Q: Which surface of the target does the binder cover?

A: It lies over a helix with both hydrophobic and charged side chains, and reaches the N-terminal tail and a nearby acidic patch. The target is the stress response translation initiation inhibitor YciH from a Thermoproteota archaeon, and the binder is a nanobody. All structures and outcomes here are computed, not measured.

Q: These are the starting sequences, numbered sequentially along each chain rather than by an antibody scheme.

Target: MGGEFLNSGSEEDIFSIGEILESLDKEQRKIKIRSEKRKFGKDVTVIEGISEESAPEITKHLKSKLACGGTYKNGRIELQGAHKLAVKQILQSLGYPEENIILVD

Nanobody: QVKLEESGGGLVQAGGSLRLSCAASGRTFSLYNMGWFRQTPGKERELVAAILASSGGTHYADSVKGRFTISRDNAKSTVYLQMNSLKPEDTAVYYCAAKLPGIPGAYWGPGTQVTVSS

This is the structural model for those sequences.
Amino acid sequence: MGGEFLNSGSEEDIFSIGEILESLDKEQRKIKIRSEKRKFGKDVTVIEGISEESAPEITKHLKSKLACGGTYKNGRIELQGAHKLAVKQILQSLGYPEENIILVD
Amino acid sequence: QVKLEESGGGLVQAGGSLRLSCAASGRTFSLYNMGWFRQTPGKERELVAAILASSGGTHYADSVKGRFTISRDNAKSTVYLQMNSLKPEDTAVYYCAAKLPGIPGAYWGPGTQVTVSS
Repeated sequence: MGGEFLNSGSEEDIFSIGEILESLDKEQRKIKIRSEKRKFGKDVTVIEGISEESAPEITKHLKSKLACGGTYKNGRIELQGAHKLAVKQILQSLGYPEENIILVD
Repeated sequence: QVKLEESGGGLVQAGGSLRLSCAASGRTFSLYNMGWFRQTPGKERELVAAILASSGGTHYADSVKGRFTISRDNAKSTVYLQMNSLKPEDTAVYYCAAKLPGIPGAYWGPGTQVTVSS
């Protein structure tokens, strides 16, 4: 019988198809982080490449860790302030490899 | 929802080849990361190969590198596993799986038996 939905958090269930495929996605996903200047010289940090499905949770996490405002819109995460290097470090802690996170000027 | 159905399994002699197909039904196939897993009785299911939706990148278990090739055809909503230089150790039920990045859970098919005789 196929088509079963797997959602296991047990350490004894090391055969988690979803977790394996999720990890592989993170290992190959390319992420770009850039700075933008807005009205009155305000800095904004823009993140591209996060899946649309993951973006709400990642935005919430970034806002919490950086104590800043932010939103996900138009395929991008936007954060108030200049956080380019800090965002890179936080994304690495979430499983995104450094070599796949590109800082863009 | 995605429903998956594998085909192409069978009995083959060592050194032979098989091509597995996995037909997907449902919307937005192109967004799913796809993988082939296999399981022998009494053992846990293991990853064989994966192909990612966003990058097209592939990943292979060490035991199959150079022998197996995963590919996908988004127009036909189908994933393939070309298996060459088959060994008796490749004998297993092969399962196709699908995962949306960032969404808990995965889908898989009923599996297809591959038996490699020496």

How do they meet?

A: The binder's framework residues Phe37, Leu47 and Trp108 together cover target Ile17, Ile20 and Leu21. Its Asn33 hydrogen-bonds to target Asp25, while its Lys99 and Gly102 engage target Glu22. Every mutant carries binder substitutions and is compared with the reference, the best design so far.

Q: What happens with A97V and I103D?

A: In CDR3, Ala97 grazes target Ile17 and Leu21, and Ile103 rests against target Glu53. The mutant comes out far behind in the prediction, with no reliable pose. Valine may crowd the helix, or aspartate may repel the glutamate.

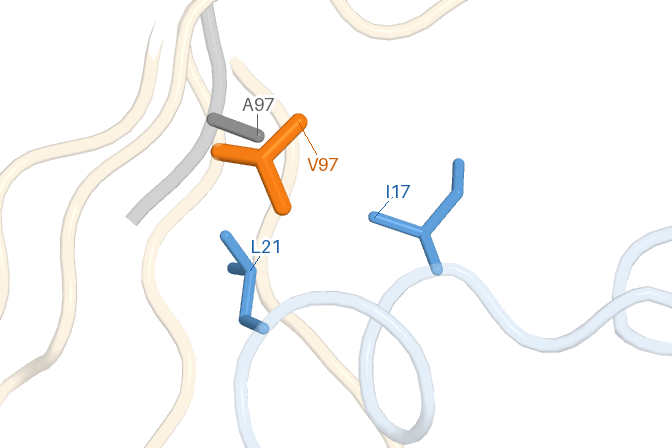
A97V beside target Ile17 and Leu21, with the old side chain gray, the new one orange and target residues blue. In every panel, a dashed line is a polar contact in that particular model; the text follows the consensus of the predictions, so the two can differ.

Q: What about L31A with L100I?

A: Leu31 in CDR1 brushes target Glu53, and Leu100 in CDR3 brushes target Glu22 and Glu53. Predicted binding is essentially unchanged, so neither substitution is kept. Ile100 settles against target Glu53 and binder Ser55 gains a hydrogen bond to target Gln28, without evident benefit.

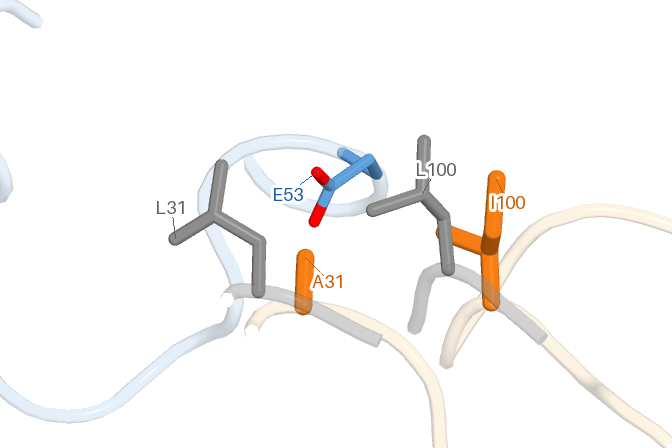
L100I and L31A with target Glu53.

Q: And S54D?

A: The binder's Ser54, in CDR2, has only marginal contact with target Asp25 and Arg29. The mutant comes out about level in the prediction, and the reference stays. Asp54 forms a salt bridge with target Arg29, whose value may be offset by the cost of stripping water from both charges.

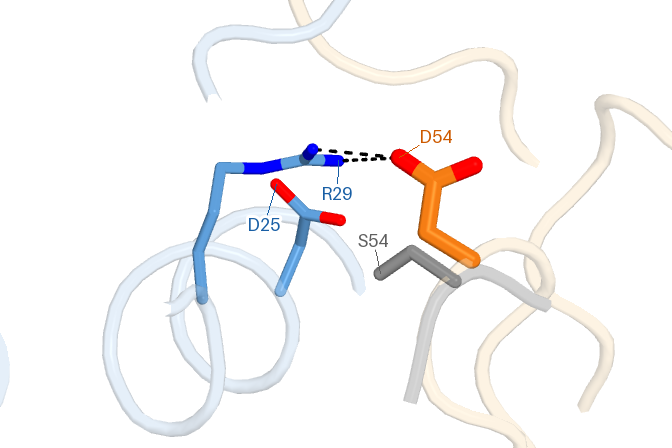
S54D with target Asp25 and Arg29.

Q: How do G35V and A98V fare?

A: Gly35 in CDR1 and Ala98 in CDR3 both lightly touch target Leu21. The pair is predicted to diminish binding greatly, and no dependable pose emerges. These small residues may leave room that branched valines would fill, so light contact need not mean spare space.

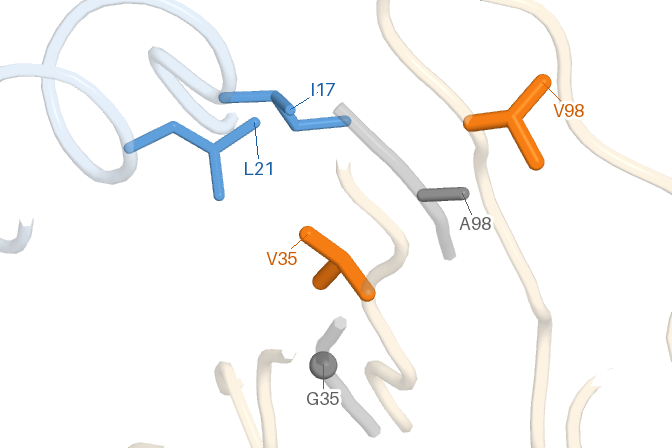
G35V and A98V near target Ile17 and Leu21.

Q: What do L52F and S54P do?

A: In CDR2, Leu52 lies against target Leu24, Asp25 and Gln28, while Ser54 skims target Asp25 and Arg29. This mutant comes out ahead in the prediction and becomes the reference. Phe52 keeps the same partners, and Pro54 just reaches target Arg29. Hydrogen bonds appear from binder Ser55 to target Gln28 and from the binder's Pro101 backbone to target Ser51. The broad ring may cover the helix better, or proline may stiffen the loop.

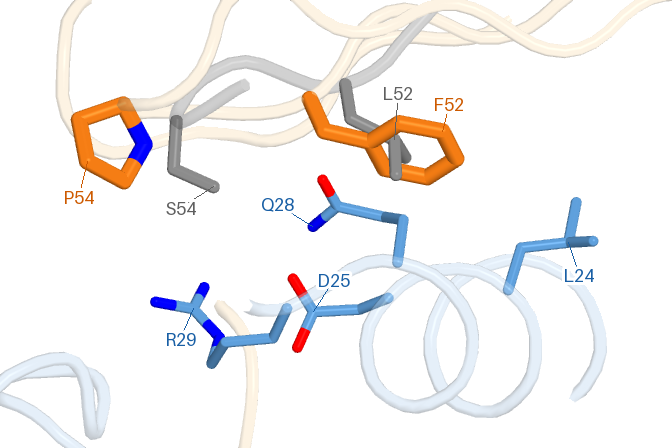
L52F and S54P with target Leu24, Asp25, Gln28 and Arg29.

Q: What about F52G with G57S?

A: Phe52 covers target Leu24, Asp25 and Gln28, and Gly57, also in CDR2, has no consistent partner. The prediction puts the mutant far behind. Its placement is uncertain, plausibly because removing the ring leaves a hollow in the interface.

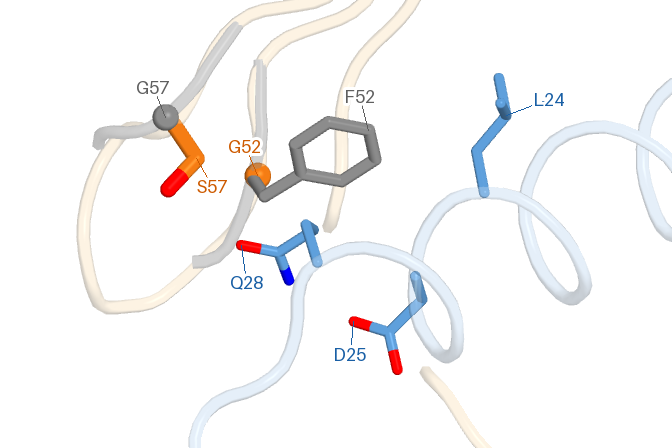
F52G and G57S overlaid on the earlier pose, with target Leu24, Asp25 and Gln28.

Q: And G35F with Y107F?

A: Gly35 grazes target Leu21, and Tyr107 in CDR3 leans on target Glu4. Together the substitutions are predicted to diminish binding sharply, leaving no credible pose. Crowding at binder position 35 would fit both this and the valine mutant, though each carries a second substitution.

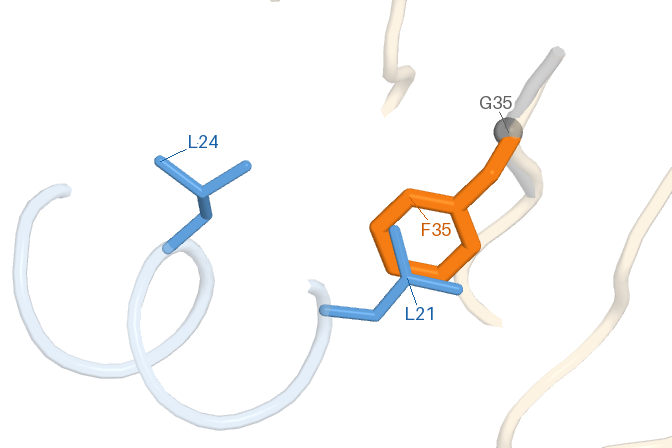
G35F overlaid on the earlier pose, with target Leu21 and Leu24.

Q: What follows from F52T and P54S?

A: Phe52 sits on target Leu24, Asp25 and Gln28, and Pro54 brushes target Arg29. The mutant falls far behind in the prediction and cannot be placed reliably. Since the starting design tolerates serine at 54, the likelier cause is threonine, too short to replace the ring.

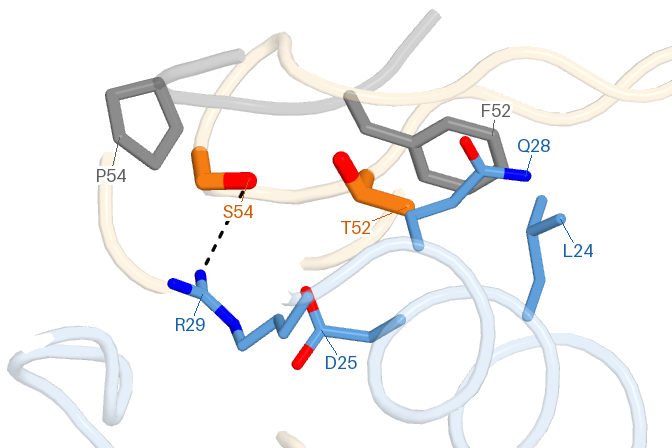
F52T and P54S with target Leu24, Asp25, Gln28 and Arg29.

Q: How about L31A with L100Y?

A: Both leucines lightly touch target Glu53, and Leu100 also skims target Glu22. This one comes out behind in the prediction. Tyr100 lies against target Glu53, but Ala31 has no lasting contact, and binder Pro101 loses its packing and hydrogen bond with target Ser51. Because L31A is tolerated alongside L100I, the bulky tyrosine may be nudging CDR3 aside.

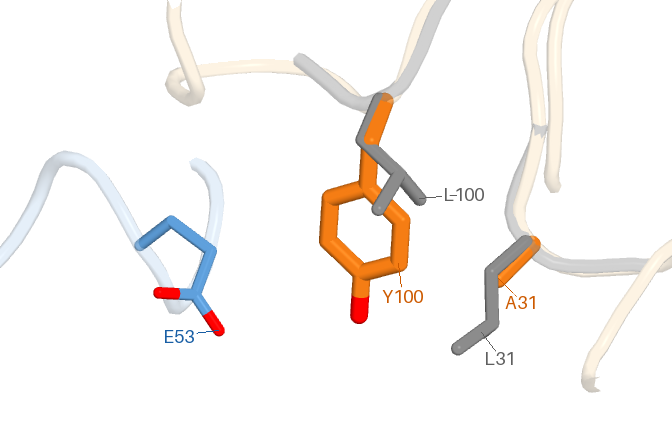
L100Y and L31A near target Glu53, with the old binder overlaid on the new pose.

Q: What happens with P54D and G57N?

A: Pro54 just reaches target Arg29, and Gly57 has no regular contact. The pair is predicted to boost binding, and both join Phe52 in the reference. Asp54 makes a salt bridge with target Arg29, and Asn57 hydrogen-bonds to target Gln28. Binder Pro101 leaves target Asp25, and its backbone hydrogen bond moves from target Ser51 to target Ser54. Aspartate alone makes little difference in the starting design, so the gain may depend on asparagine or on the combination.

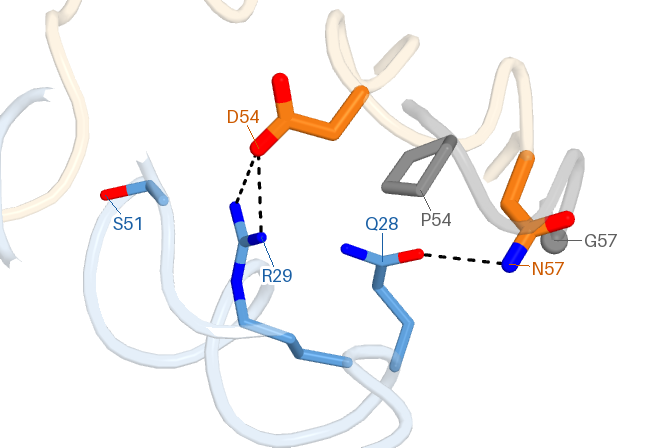
P54D and G57N with target Gln28, Arg29 and Ser51.

Q: And I103V?

A: Ile103 rests on target Glu53. Predicted binding hardly moves, and isoleucine stays. Valine keeps that contact, suggesting that the extra carbon contributes little.

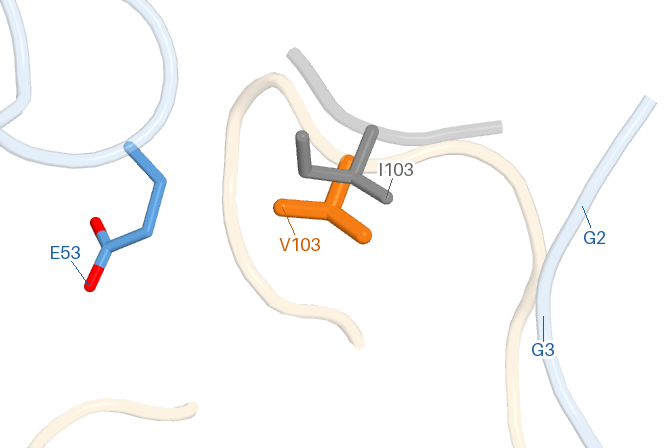
I103V with target Gly2, Gly3 and Glu53.

Q: What about D54T with N57S?

A: Asp54 pairs with target Arg29, and Asn57 hydrogen-bonds to target Gln28. These substitutions are predicted to diminish binding. Ser57 still bonds to the glutamine, but Thr54 only grazes the arginine, and binder Pro101 loses its backbone bond to target Ser54. The salt bridge may matter more in this setting, or serine may be an imperfect stand-in for asparagine.

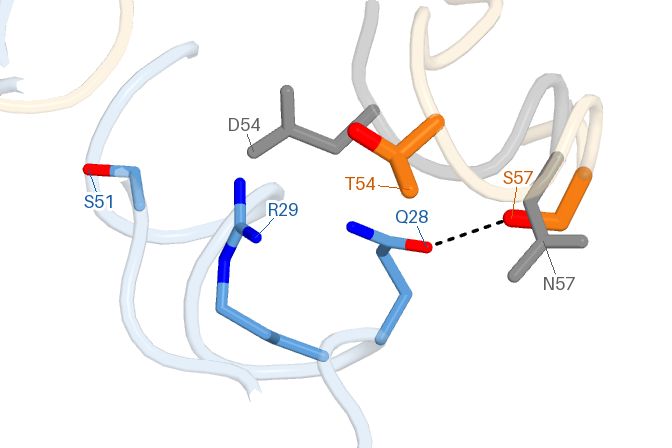
D54T and N57S with target Gln28, Arg29 and Ser51.

Q: What does F52T do by itself?

A: Phe52 spans target Leu24, Asp25 and Gln28. The mutant comes out far behind in the prediction, without a trustworthy pose. This isolates position 52: even with Asp54 and Asn57 present, a small polar side chain apparently cannot replace a large hydrophobic one.

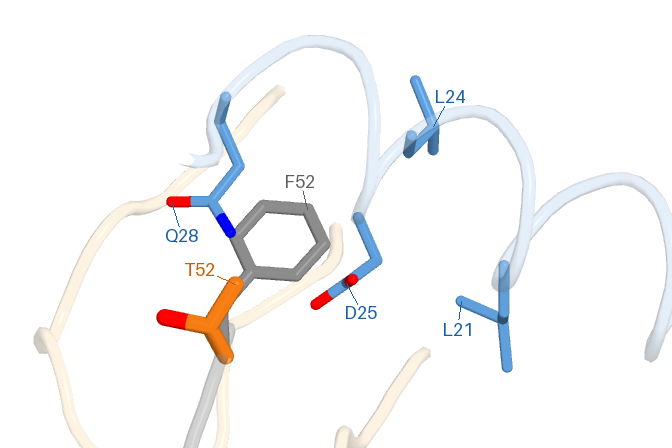
F52T overlaid on the earlier pose, with target Leu21, Leu24, Asp25 and Gln28.

Q: How do L100I and P101L fare?

A: Leu100 now lies against target Glu53, while Pro101 rests on target Ser51 and bonds through its backbone to target Ser54. The pair is predicted to diminish binding severely. The pose changes, with Ile100 still on target Glu53 and Leu101 on target Glu22 and Asp25. Binder Lys99 and Gly102 lose their bonds to target Glu22, and binder Ile103 leaves target Glu53. As L100I is tolerated earlier, the likely cause is losing the proline that shapes CDR3.

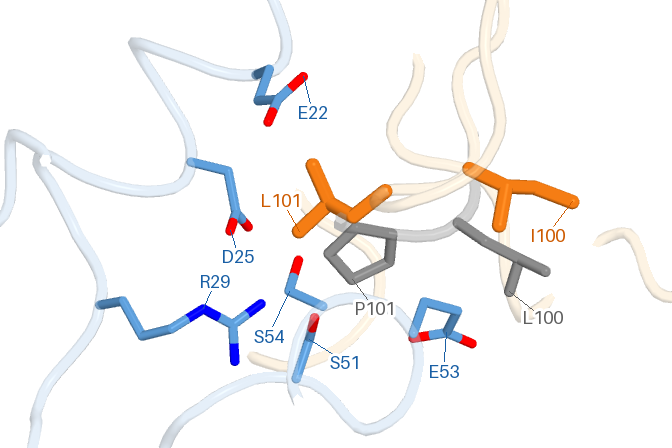
P101L and L100I with target Glu22, Asp25, Arg29, Ser51, Glu53 and Ser54.

Q: And F52Y with N57G?

A: Phe52 contacts target Leu24, Asp25 and Gln28, and Asn57 bonds to that same glutamine. In the prediction the mutant lands far behind, with no settled pose. Earlier references tolerate Gly57, which points toward tyrosine's hydroxyl being hard to accommodate.

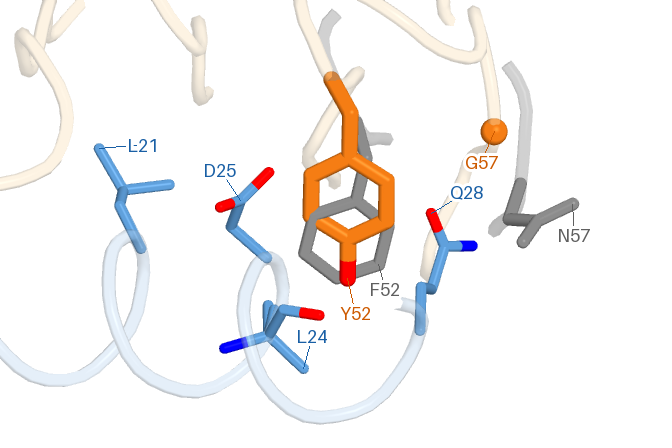
F52Y and N57G with target Leu21, Leu24, Asp25 and Gln28.

Q: What about F52K and P101N?

A: Phe52 covers target Leu24, Asp25 and Gln28, and Pro101 meets target Ser51 and Ser54. The substitutions are predicted to diminish binding drastically, and no convincing complex forms. Lysine may suit the hydrophobic contact poorly despite the nearby aspartate, and asparagine may loosen CDR3.

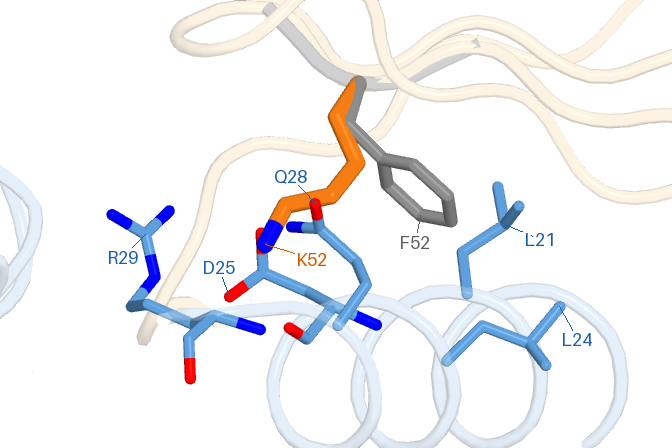
F52K overlaid on the earlier pose, with target Leu21, Leu24, Asp25, Gln28 and Arg29.

Q: What does L31R do?

A: Leu31 only brushes target Glu53. The mutant comes out ahead in the prediction and becomes the reference. Arg31 forms salt bridges with target Glu52 and Glu53 and lies along the latter. Its long, positive side chain probably complements an acidic patch that leucine scarcely uses.

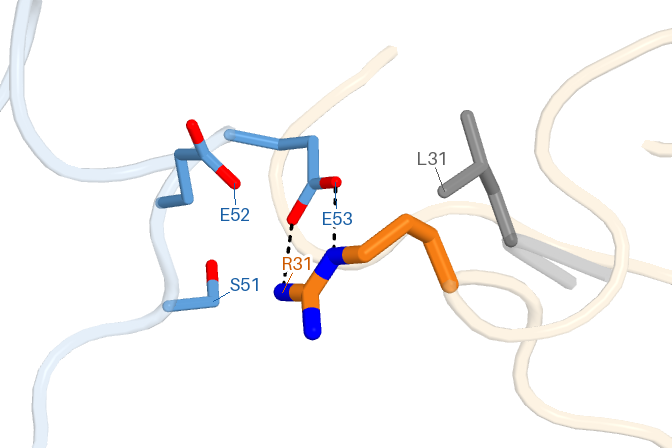
L31R with target Ser51, Glu52 and Glu53.

Q: How about F52I with L100Q?

A: Phe52 rests on target Leu24, Asp25 and Gln28, and Leu100 on target Glu53. The prediction places this mutant far behind. Both new residues keep those partners, but the binder moves. Its Pro101 gains contact with target Asp25, and its Gly102 backbone bonds to target Ser54. Meanwhile its Asp54 loses packing with target Arg29, its Trp108 a backbone bond to target Gly3, and its Pro110 contact with target Met1. Isoleucine branches close to the backbone and may seat differently, though glutamine could also contribute.

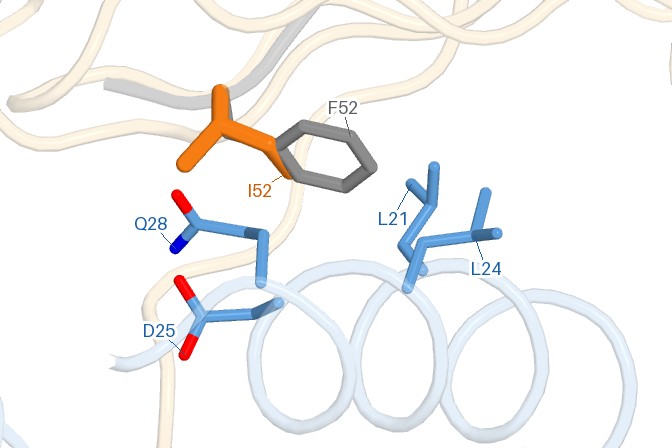
F52I with target Leu21, Leu24, Asp25 and Gln28.

Q: And F52Y with D54S?

A: Phe52 lies on target Leu24, Asp25 and Gln28, while Asp54 rests against target Arg29 in a salt bridge. The pair is predicted to diminish binding greatly. Tyr52 keeps the ring's contacts and adds a hydrogen bond to the backbone of target Leu24, but the binder is displaced. Its Ser54 hardly reaches target Arg29, and its Pro110 leaves target Met1. Satisfying the hydroxyl may pull the interface out of register, compounding the lost salt bridge.

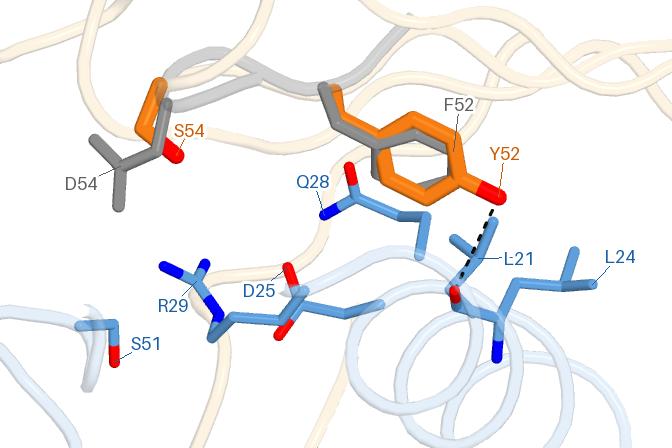
F52Y and D54S with target Leu21, Leu24, Asp25, Gln28, Arg29 and Ser51.

Q: Which design is best overall?

A: The one carrying L31R, L52F, S54D and G57N. It comes out far ahead of the starting design in the prediction, with a confidently modelled interface.

Its sequence is: QVKLEESGGGLVQAGGSLRLSCAASGRTFSRYNMGWFRQTPGKERELVAAIFADSGNTHYADSVKGRFTISRDNAKSTVYLQMNSLKPEDTAVYYCAAKLPGIPGAYWGPGTQVTVSS

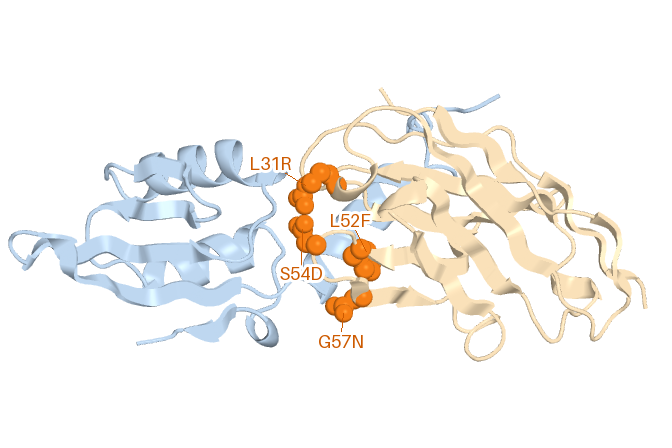
The whole final complex, with the target pale blue, the binder pale orange and side chains that differ from the start as orange spheres.

Q: So what does this target want from a binder?

A: The predictions favor a hydrophobic center with matched polar edges. Binder Phe37, Leu47 and Trp108 cover the helix face formed by target Ile17, Ile20, Leu21 and Leu24, although no mutant tests them. At binder position 52, phenylalanine is favored and leucine is workable.

Around that center, the predictions favor binder Arg31 facing target Glu52 and Glu53, and binder Asp54 together with Asn57 facing target Arg29 and Gln28. In CDR3 they favor keeping Pro101, which appears to hold its neighbors Lys99 and Gly102 against target Glu22. Medium-sized aliphatic residues suit binder positions 100 and 103.

The clearest thing to avoid is threonine at binder position 52. Mutants with glycine, lysine, isoleucine or tyrosine there also fall far behind in the prediction, as do those that replace Pro101, put aspartate at 103 or enlarge the small residues at 35, 97 and 98. Those warnings come from paired substitutions, so the blame on any single one is less certain.